A tryptophan, the second of an adjacent pair on a helix, is the most distinctive residue of this site on a bacterial mitomycin resistance protein. Around that aromatic pair lie other helical residues and loops carrying both acidic and basic side chains. The starting design, an 84-residue minibinder, faced the site with its second and third helices.

Target sequence: MRKHQRYIQGVVVRLTDIPNVGKRVARDLEIIGIKDPEMLKGKDPLDLYERVCTETRVKQDACLLDVFMAVVDYVNGAPARPWWYYTPERKRSYQLLDET

Starting binder sequence: SPREVTEERIRRVQEEMREAMARLIARHPENEEVRAMRRFAEDRIRDIEQASPRKRELTAENELSLIYLEEFLEALREAARRLQ

Predicted complex (target, then binder):
Amino acid sequence: MRKHQRYIQGVVVRLTDIPNVGKRVARDLEIIGIKDPEMLKGKDPLDLYERVCTETRVKQDACLLDVFMAVVDYVNGAPARPWWYYTPERKRSYQLLDET
Amino acid sequence: SPREVTEERIRRVQEEMREAMARLIARHPENEEVRAMRRFAEDRIRDIEQASPRKRELTAENELSLIYLEEFLEALREAARRLQ
């Protein structure tokens, strides 16, 4: 990372700078100990989803998993895509979450 | 009651989703974004129809579902404006 980028990054790179992440999703990530975008690299979206359900003691909407799939893809270098693009893949990969 | 208000809003948003989605499909049936939105809308409607056995535990889940439904409906409307 270039020296100039680290200096600016310390001021401007927040969870809410990630596409699909608003205040609510950022709070969910913070609840499970994710405080900045770099912490999302290599994470398993299902694990993130399950941890939020556990910590809040509320079964979250399956669309939150779609959000985490989009977010993890983005931080790993994929183009930004709206979270609803991920529903088919979520259903193929994580067949247990369709109770909404 | 808050629960009855949330359930009624979900029904209204679903109907608005159906209407907005139908208009987009009619005008842009081969558009990749419209096809992705259609897949989500169809899946979501099916999921809601299948959720009835869990209604008594769902006040918080209904509120969370409404957030995503309203966000998606907003996206449908924005796509309609953008694509005409």
């Amino acid at each position: 990372m270039r020296k100039h980028q680290r200096y600016i990054q310390g001021v401007v790179v927040r969870l809410t700078d990630i596409p699909n992440v608003g205040k609510r999703v950022a709070r969910d990530l913070e609840i499970i100990g994710i405080k900045d975008p770099e912490m999302l690299k290599g994470k398993d979206p299902l694990d993130l989803y399950e941890r939020v359900c556990t910590e809040t003691r509320v079964k979250q909407d399956a669309c939150l998993l779609d959000v985490f799939m989009a977010v993890v893809d983005y931080v790993n270098g994929a183009p930004a895509r709206p979270w609803w693009y991920y529903t088919p893949e979520r259903k193929r990969s994580y067949q247990l979450l369709d109770e909404t | 009651s808050p629960r009855e208000v949330t359930e009624e809003r979900i029904r209204r948003v679903q109907e608005e989703m159906r209407e907005a989605m139908a208009r987009l499909i009619a005008r842009h049936p081969e558009n990749e974004e419209v096809r992705a939105m259609r897949r989500f809308a169809e899946d979501r409607i099916r999921d809601i129809e299948q959720a009835s056995p869990r209604k008594r535990e769902l006040t918080a889940e209904n509120e969370l579902s409404l957030i995503y439904l309203e966000e998606f409906l907003e996206a449908l409307r924005e796509a309609a404006r953008r694509l005409q």

All structures and effects on binding were computed with a model, and none was measured. Each candidate carried substitutions in the best binder so far, the incumbent, and was compared with it.

## Candidate 1

Ala36 to Arg with Asn62 to Leu was predicted to strengthen binding. On the binder's second helix, Arg36 lay against target Tyr85 as alanine had, perhaps covering more of the ring with its longer chain. Position 62, on the third helix, made no lasting target contact before or after, and binder Asp43 eased away from target Lys91. Neither substitution could be credited alone, and both entered the new incumbent.

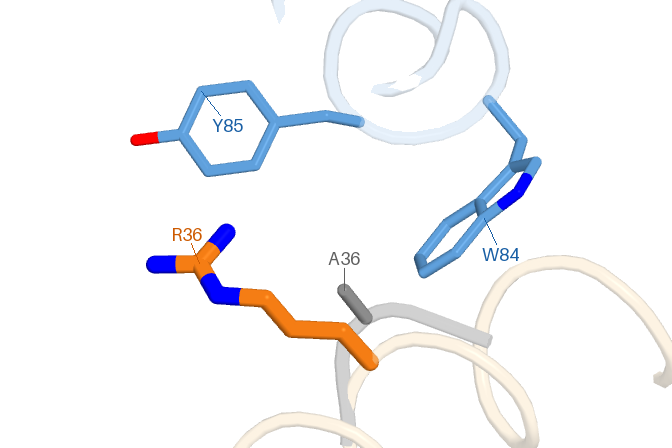
Ala36 to Arg near target Trp84 and Tyr85, with the old side chain gray, the new one orange and target residues blue. Throughout, dashed lines are the polar contacts of just the one model drawn; a bond that most other predictions lack is treated as absent in the text.

## Candidate 2

Arg36 to Glu and Phe72 to Tyr were computed to be strongly unfavorable. The model could not place this binder reliably, so its new contacts were unknown. Arg36 had rested on target Tyr85, and Phe72, on the third helix, on target Trp83 and Trp84. A hydroxyl may have suited that greasy patch poorly, though the charge reversal could also have been responsible.

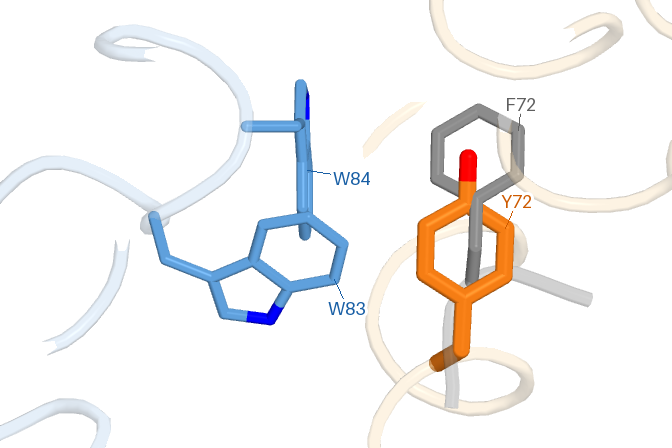
Phe72 to Tyr beside target Trp83 and Trp84.

## Candidate 3

With Asp47 to Glu, Ala60 to Tyr, Tyr68 to Glu and Glu71 to Pro, the binder was far less likely to bind, by the model. No dependable pose emerged. Binder Tyr68 had nestled against target Asp61, Cys63, Leu64 and Trp83, while Glu71 had hydrogen-bonded to that same tryptophan. Charge in a largely nonpolar pocket and proline within the third helix were both plausible causes.

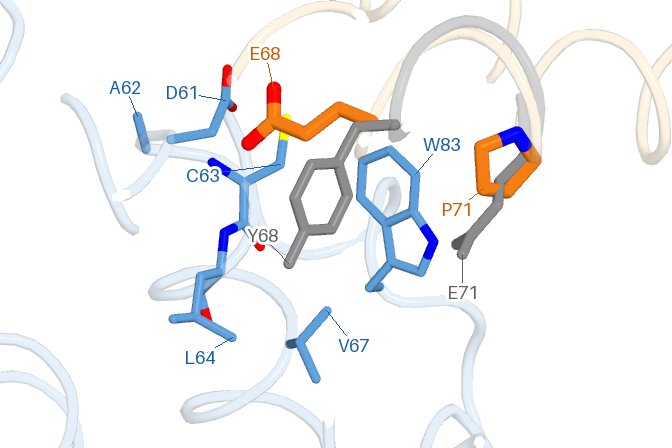
Tyr68 to Glu and Glu71 to Pro, overlaid on the incumbent's pose near target Asp61, Cys63, Leu64 and Trp83.

## Candidate 4

Leu64 to Tyr plus Glu71 to Gln was expected to reduce affinity. Binder Leu64, on the third helix, had leaned on target Gln60. Tyrosine kept that contact, reached target Val58, and both touched and hydrogen-bonded to target Arg24. Gln71 preserved the hydrogen bond to target Trp83. The richer contacts did not explain the setback, and the incumbent stayed.

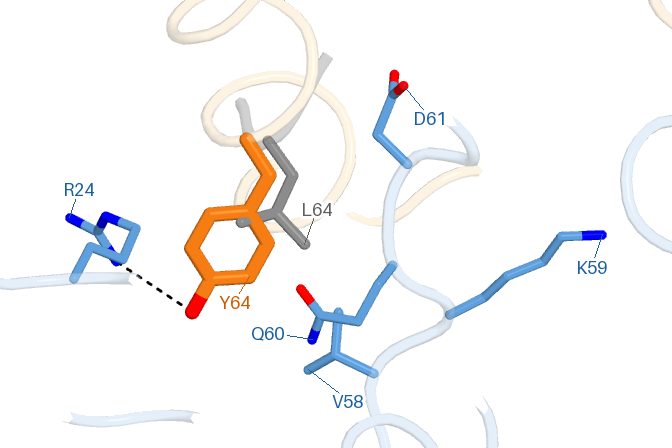
Leu64 to Tyr among target Arg24, Val58 and Gln60.

## Candidate 5

The pairing of Ala60 to Leu and Leu64 to Trp was predicted to weaken binding greatly. Leu60 only grazed target Val58, as alanine had, while Trp64 gave up target Gln60 for target Arg24. Together with the tyrosine result, this suggested that a large aromatic fitted position 64 poorly, although neither had been tested alone.

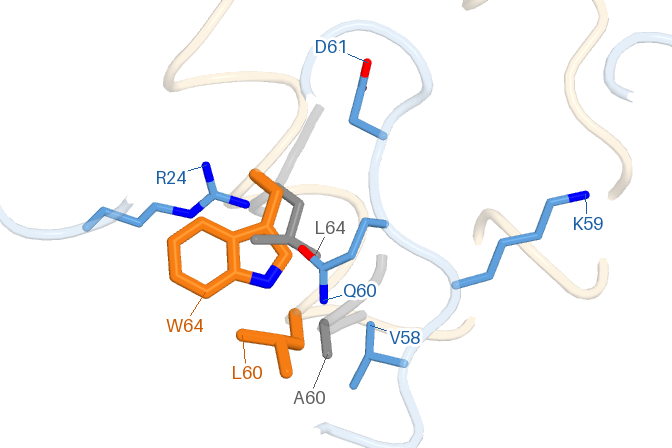
Leu64 to Trp and Ala60 to Leu near target Arg24, Val58 and Gln60.

## Candidate 6

Glu61 to Pro and Phe72 to Trp made binding much less likely, by the model. The complex had no trustworthy arrangement. Binder Glu61 had lain along target Lys59, and Phe72 against the target's tryptophan pair. Proline may have distorted the third helix, or the larger indole may have crowded the neighboring rings.

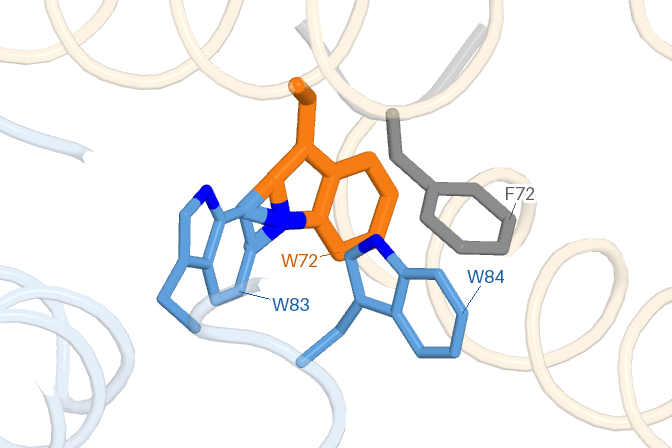
Phe72 to Trp next to target Trp83 and Trp84.

## Candidate 7

This candidate combined Arg36 to Gln, Phe40 to Ile, Asp43 to Tyr and Tyr68 to Arg, and was computed to be highly unfavorable. Its position on the target was unresolved. Binder Phe40, on the second helix, had spanned target Cys63, Trp83, Trp84 and Thr87, sharing the cysteine and Trp83 with binder Tyr68. Removing both rings probably stripped out the nonpolar center of the interface.

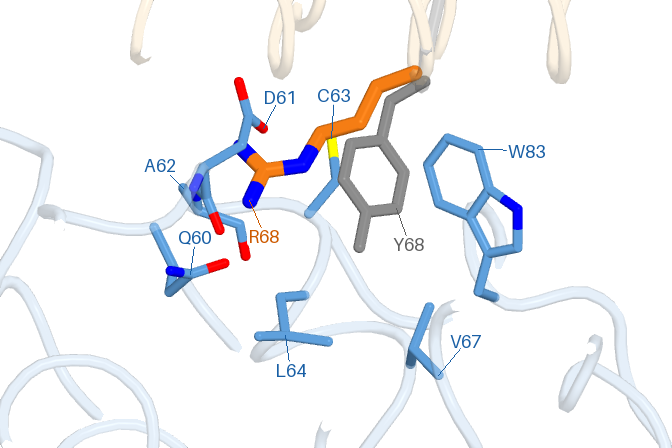
Tyr68 to Arg, superimposed on the incumbent's pose near target Asp61, Cys63, Leu64 and Trp83.

## Candidate 8

Phe40 to Asn with Tyr68 to Leu was predicted to weaken binding. Asn40 traded the ring's broad packing for a hydrogen bond to the backbone of target Trp84. Leu68 held target Cys63 and Trp83 but no longer reached target Asp61 or Leu64.

The binder shifted, bringing its Arg44 onto target Cys63 and its Leu64 onto target Arg24 and Leu64. Meanwhile, its Met37 left target Trp84 and its Glu61 left target Lys59. The smaller side chains apparently could not fill the space as the rings had.

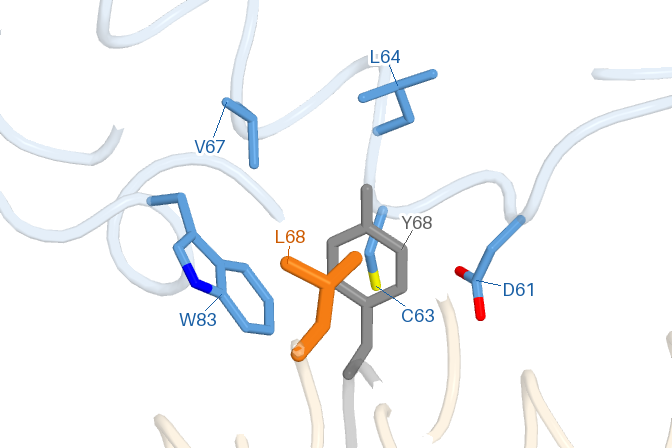
Tyr68 to Leu beside target Asp61, Cys63, Leu64 and Trp83.

## Candidate 9

Met37 to Ile, Arg44 to Lys, Ala60 to Asp and Leu64 to Lys were together expected to reduce affinity sharply. The model settled on no credible pose. Binder Met37 had touched target Trp84, and Arg44 had formed a salt bridge with target Asp61. Lysine kept the charge but lacked arginine's reach and forked tip, one possible cause among several.

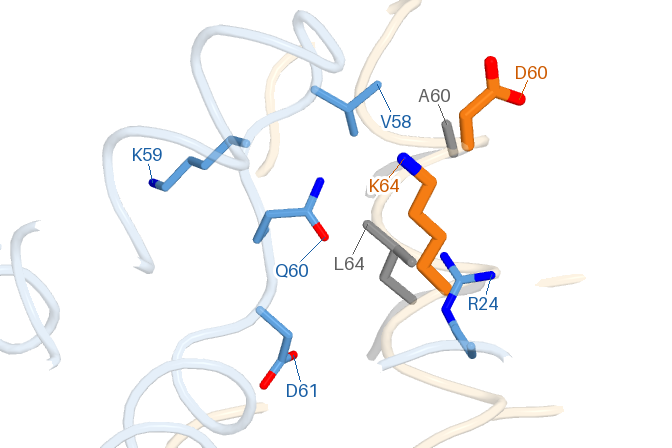
Leu64 to Lys and Ala60 to Asp, laid over the incumbent's pose near target Arg24, Val58 and Gln60.

## Candidate 10

Arg36 to Ala, Ala41 to Val, Asp43 to Glu and Ala60 to Leu were predicted to weaken binding severely. Placement was again uncertain. Apart from Arg36 on target Tyr85, the replaced residues had hardly met the target, and alanine at 36 merely restored the starting residue. The old contacts therefore explained little, though added bulk at 41 might have disturbed the binder's own packing.

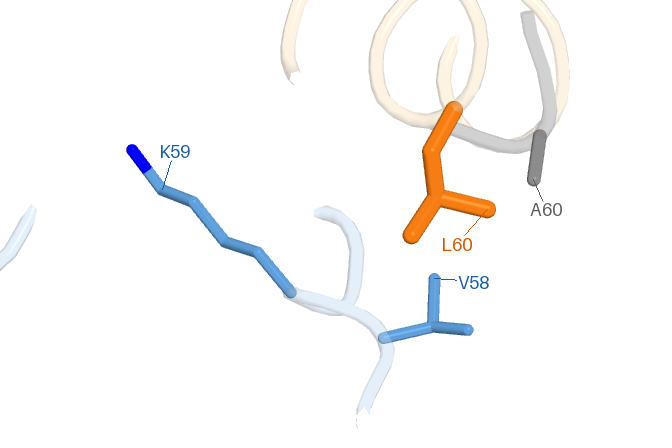
Ala60 to Leu, overlaid on the incumbent's pose beside target Val58 and Lys59.

## Candidate 11

After Leu64 to Ala and Phe72 to Pro, the binder was much less likely to bind, by the model. No reliable complex formed. The substitutions removed the leucine that met target Gln60 and the ring that met target Trp83 and Trp84. Proline, lacking a backbone amide hydrogen, may also have broken the third helix.

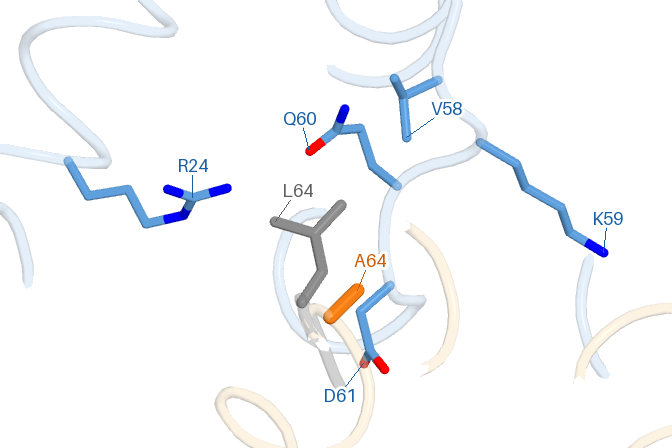
Leu64 to Ala, shown on the incumbent's pose near target Arg24, Val58 and Gln60.

## Candidate 12

Asp43 to Ser, Ala60 to Glu and Ser65 to Ile were computed to be favorable. Glu60 settled against target Val58, which alanine had only brushed, presumably using its longer carbon chain. Ile65 gave up serine's hydrogen bond to target Asp61 and scarcely touched that residue. Ser43, like aspartate, stayed at the fringe of target Lys91, and binder Glu61 loosened from target Lys59.

The hydrogen bond was evidently dispensable here, though the source of the gain was not isolated. All three substitutions were carried forward.

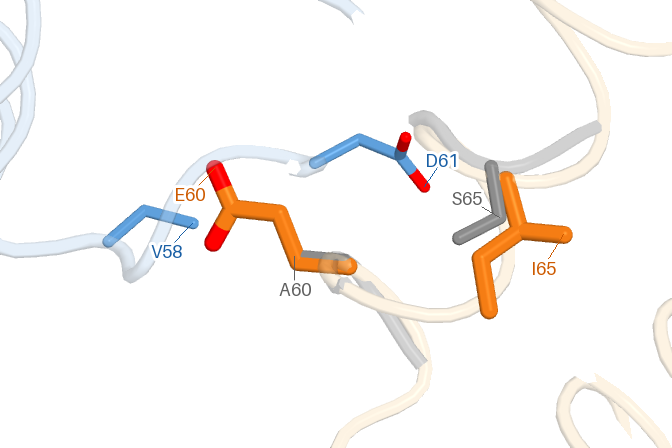
Ser65 to Ile and Ala60 to Glu near target Val58 and Asp61.

## Candidate 13

Ser43 to Asp, Ser52 to Leu and Ile67 to Ala left predicted binding essentially unchanged. Position 43 still only skimmed target Lys91, and 52 remained off the interface. On the third helix, Ala67 lost most of isoleucine's contact with target Arg24, but binder Leu64 took up that residue, possibly compensating. The incumbent was retained.

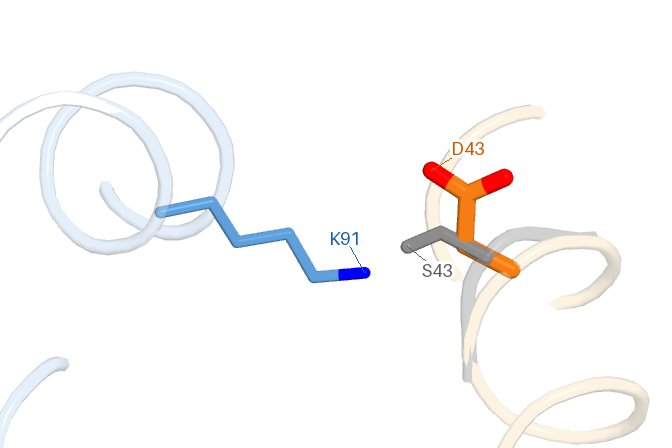
Ser43 to Asp beside target Lys91.

## Candidate 14

Arg36 to Val, Asp47 to Thr and Phe72 to Asp were expected to reduce affinity drastically. The model offered no firm pose. Threonine could not reproduce the salt bridge from Asp47, on the second helix, to target Lys91, and aspartate put a charge where Phe72 had covered target Trp84. Either loss could have mattered.

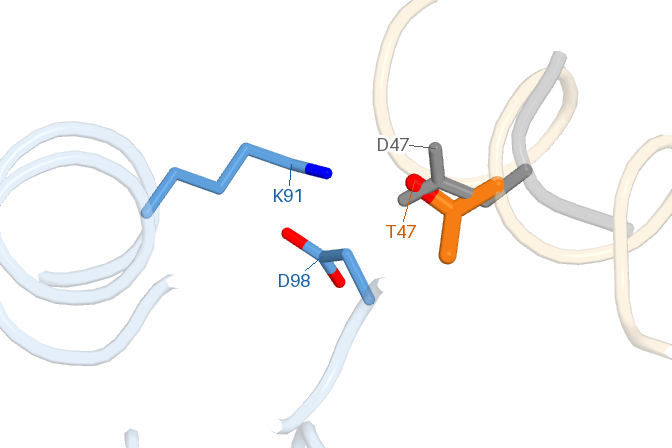
Asp47 to Thr, superimposed on the incumbent's pose near target Lys91 and Asp98.

## Candidate 15

Ser43 to Glu with Ala75 to Thr was computed to be unfavorable. Glu43 remained marginal to target Lys91, and Thr75, on the third helix, sat against target Trp84 just as alanine had. These unchanged contacts gave no explanation, although a branched, polar side chain may have suited the tight approach to the indole less well.

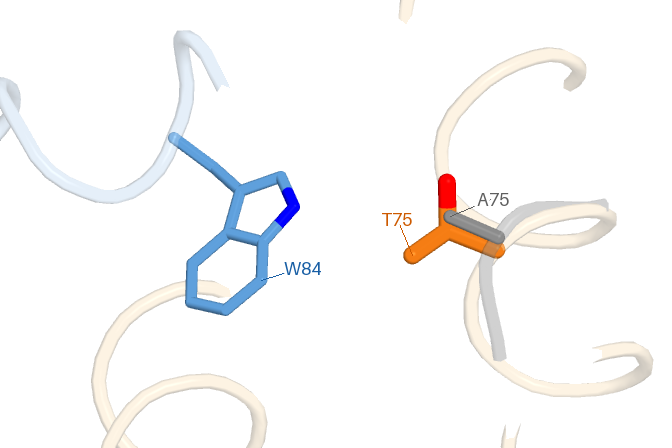
Ala75 to Thr against target Trp84.

## Candidate 16

With Ser52 to Thr, Leu64 to His and Glu71 to Ala, the binder was about as likely to bind as the incumbent, by the model. His64 left target Gln60, touched target Val58 and hydrogen-bonded to target Arg24. Ala71 lost the hydrogen bond to target Trp83, and position 52 stayed clear of the target.

Elsewhere, binder Arg44 gained a hydrogen bond to the backbone of target Glu99, Phe72 regained target Trp83, and Ala75 slipped off target Trp84. Gains and losses seemed to cancel, and nothing was carried forward.

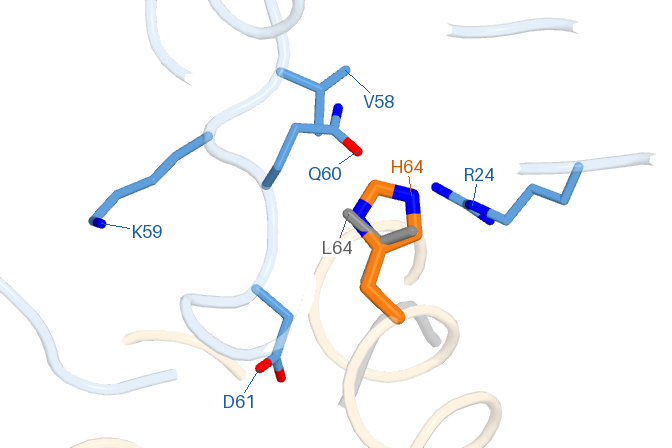
Leu64 to His among target Arg24, Val58 and Gln60.

## Candidate 17

A large predicted weakening of binding followed Arg39 to Thr, Phe40 to Leu and Glu71 to Phe. The binder could not be positioned with confidence. Arg39 had made no persistent contact, and Glu71's hydrogen bond to target Trp83 had just proved expendable. Suspicion thus fell on losing Phe40's flat ring from the target's tryptophan pair, though a bulky ring at 71 might also have clashed.

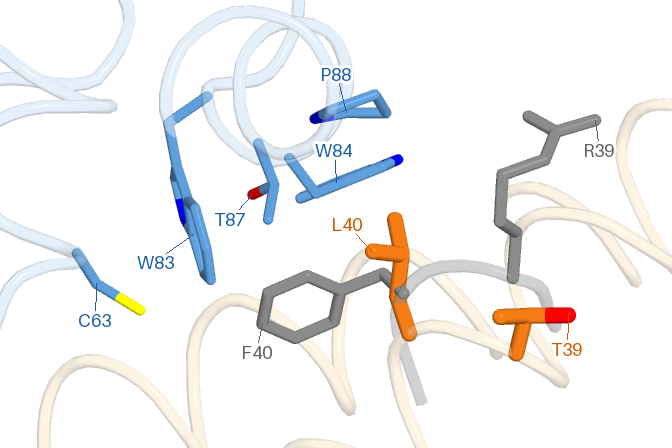
Phe40 to Leu and Arg39 to Thr, overlaid on the incumbent's pose near target Cys63, Trp83, Trp84, Thr87 and Pro88.

## Candidate 18

Arg36 to Ile, Ile48 to Val, Glu61 to Lys and Ile67 to Ala were expected to enhance affinity. Binder Glu61 had only grazed target Val58 and Lys59. Lysine in its place lay along target Lys59, hydrogen-bonded to the backbones of target Gln60 and Thr100, and formed a salt bridge with target Asp98. A positive charge plausibly suited the target's acidic tail, though it was not tested alone.

Val48 newly touched target Thr100, Ile36 kept target Tyr85, and Ala67 released target Arg24, which binder Leu64 picked up. Binder Arg39 reached target Pro88, while Glu57 came near the like charge of target Asp98. All four substitutions were kept.

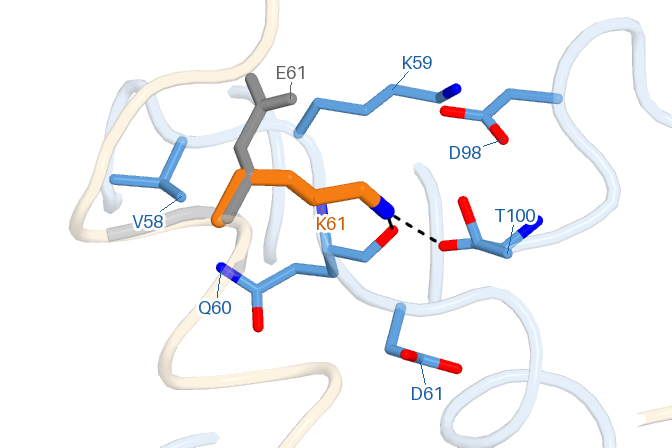
Glu61 to Lys among target Lys59, Gln60, Asp98 and Thr100.

## What the predictions favored

Candidate 18 was the best design overall, with a confidently modelled interface and much stronger predicted binding than the start.

Final binder sequence: SPREVTEERIRRVQEEMREAMARLIARHPENEEVRIMRRFAESRIRDVEQASPRKRELTEKLELILAYLEEFLEALREAARRLQ

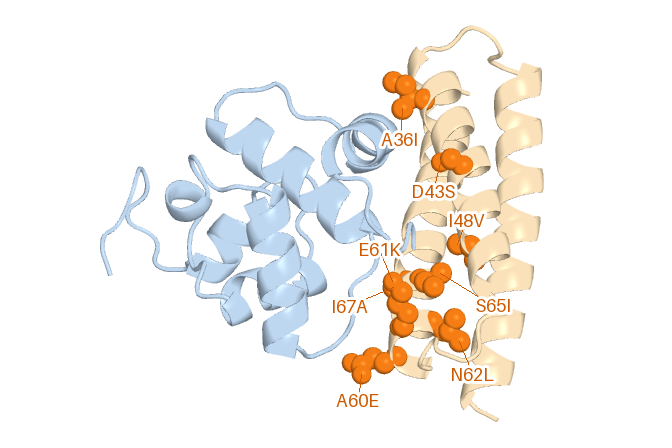
The final complex, with the target pale blue, the binder pale orange and side chains that differ from the start as orange spheres.

The predictions favored an aromatic core of binder Phe40, Tyr68 and Phe72 over the target's Cys63, Trp83 and Trp84. Every candidate that altered one of these rings lost ground, though always with other substitutions present. Binder Met37 and a small Ala75 completed the cover of target Trp84, while either arginine or isoleucine at 36 served against target Tyr85.

Around that core, the model favored complementary charges: binder Arg44 for target Asp61, Asp47 for target Lys91, and Lys61 for target Asp98. Binder Glu60 lay against target Val58, and the aliphatic Val48 and Ile65 met target Thr100. A medium-sized leucine or histidine suited binder position 64, whereas 52, 67 and 71 each tolerated some change.

The predictions argued against shrinking, enlarging or charging the core rings, placing proline in the third helix, and putting tyrosine or tryptophan at binder position 64.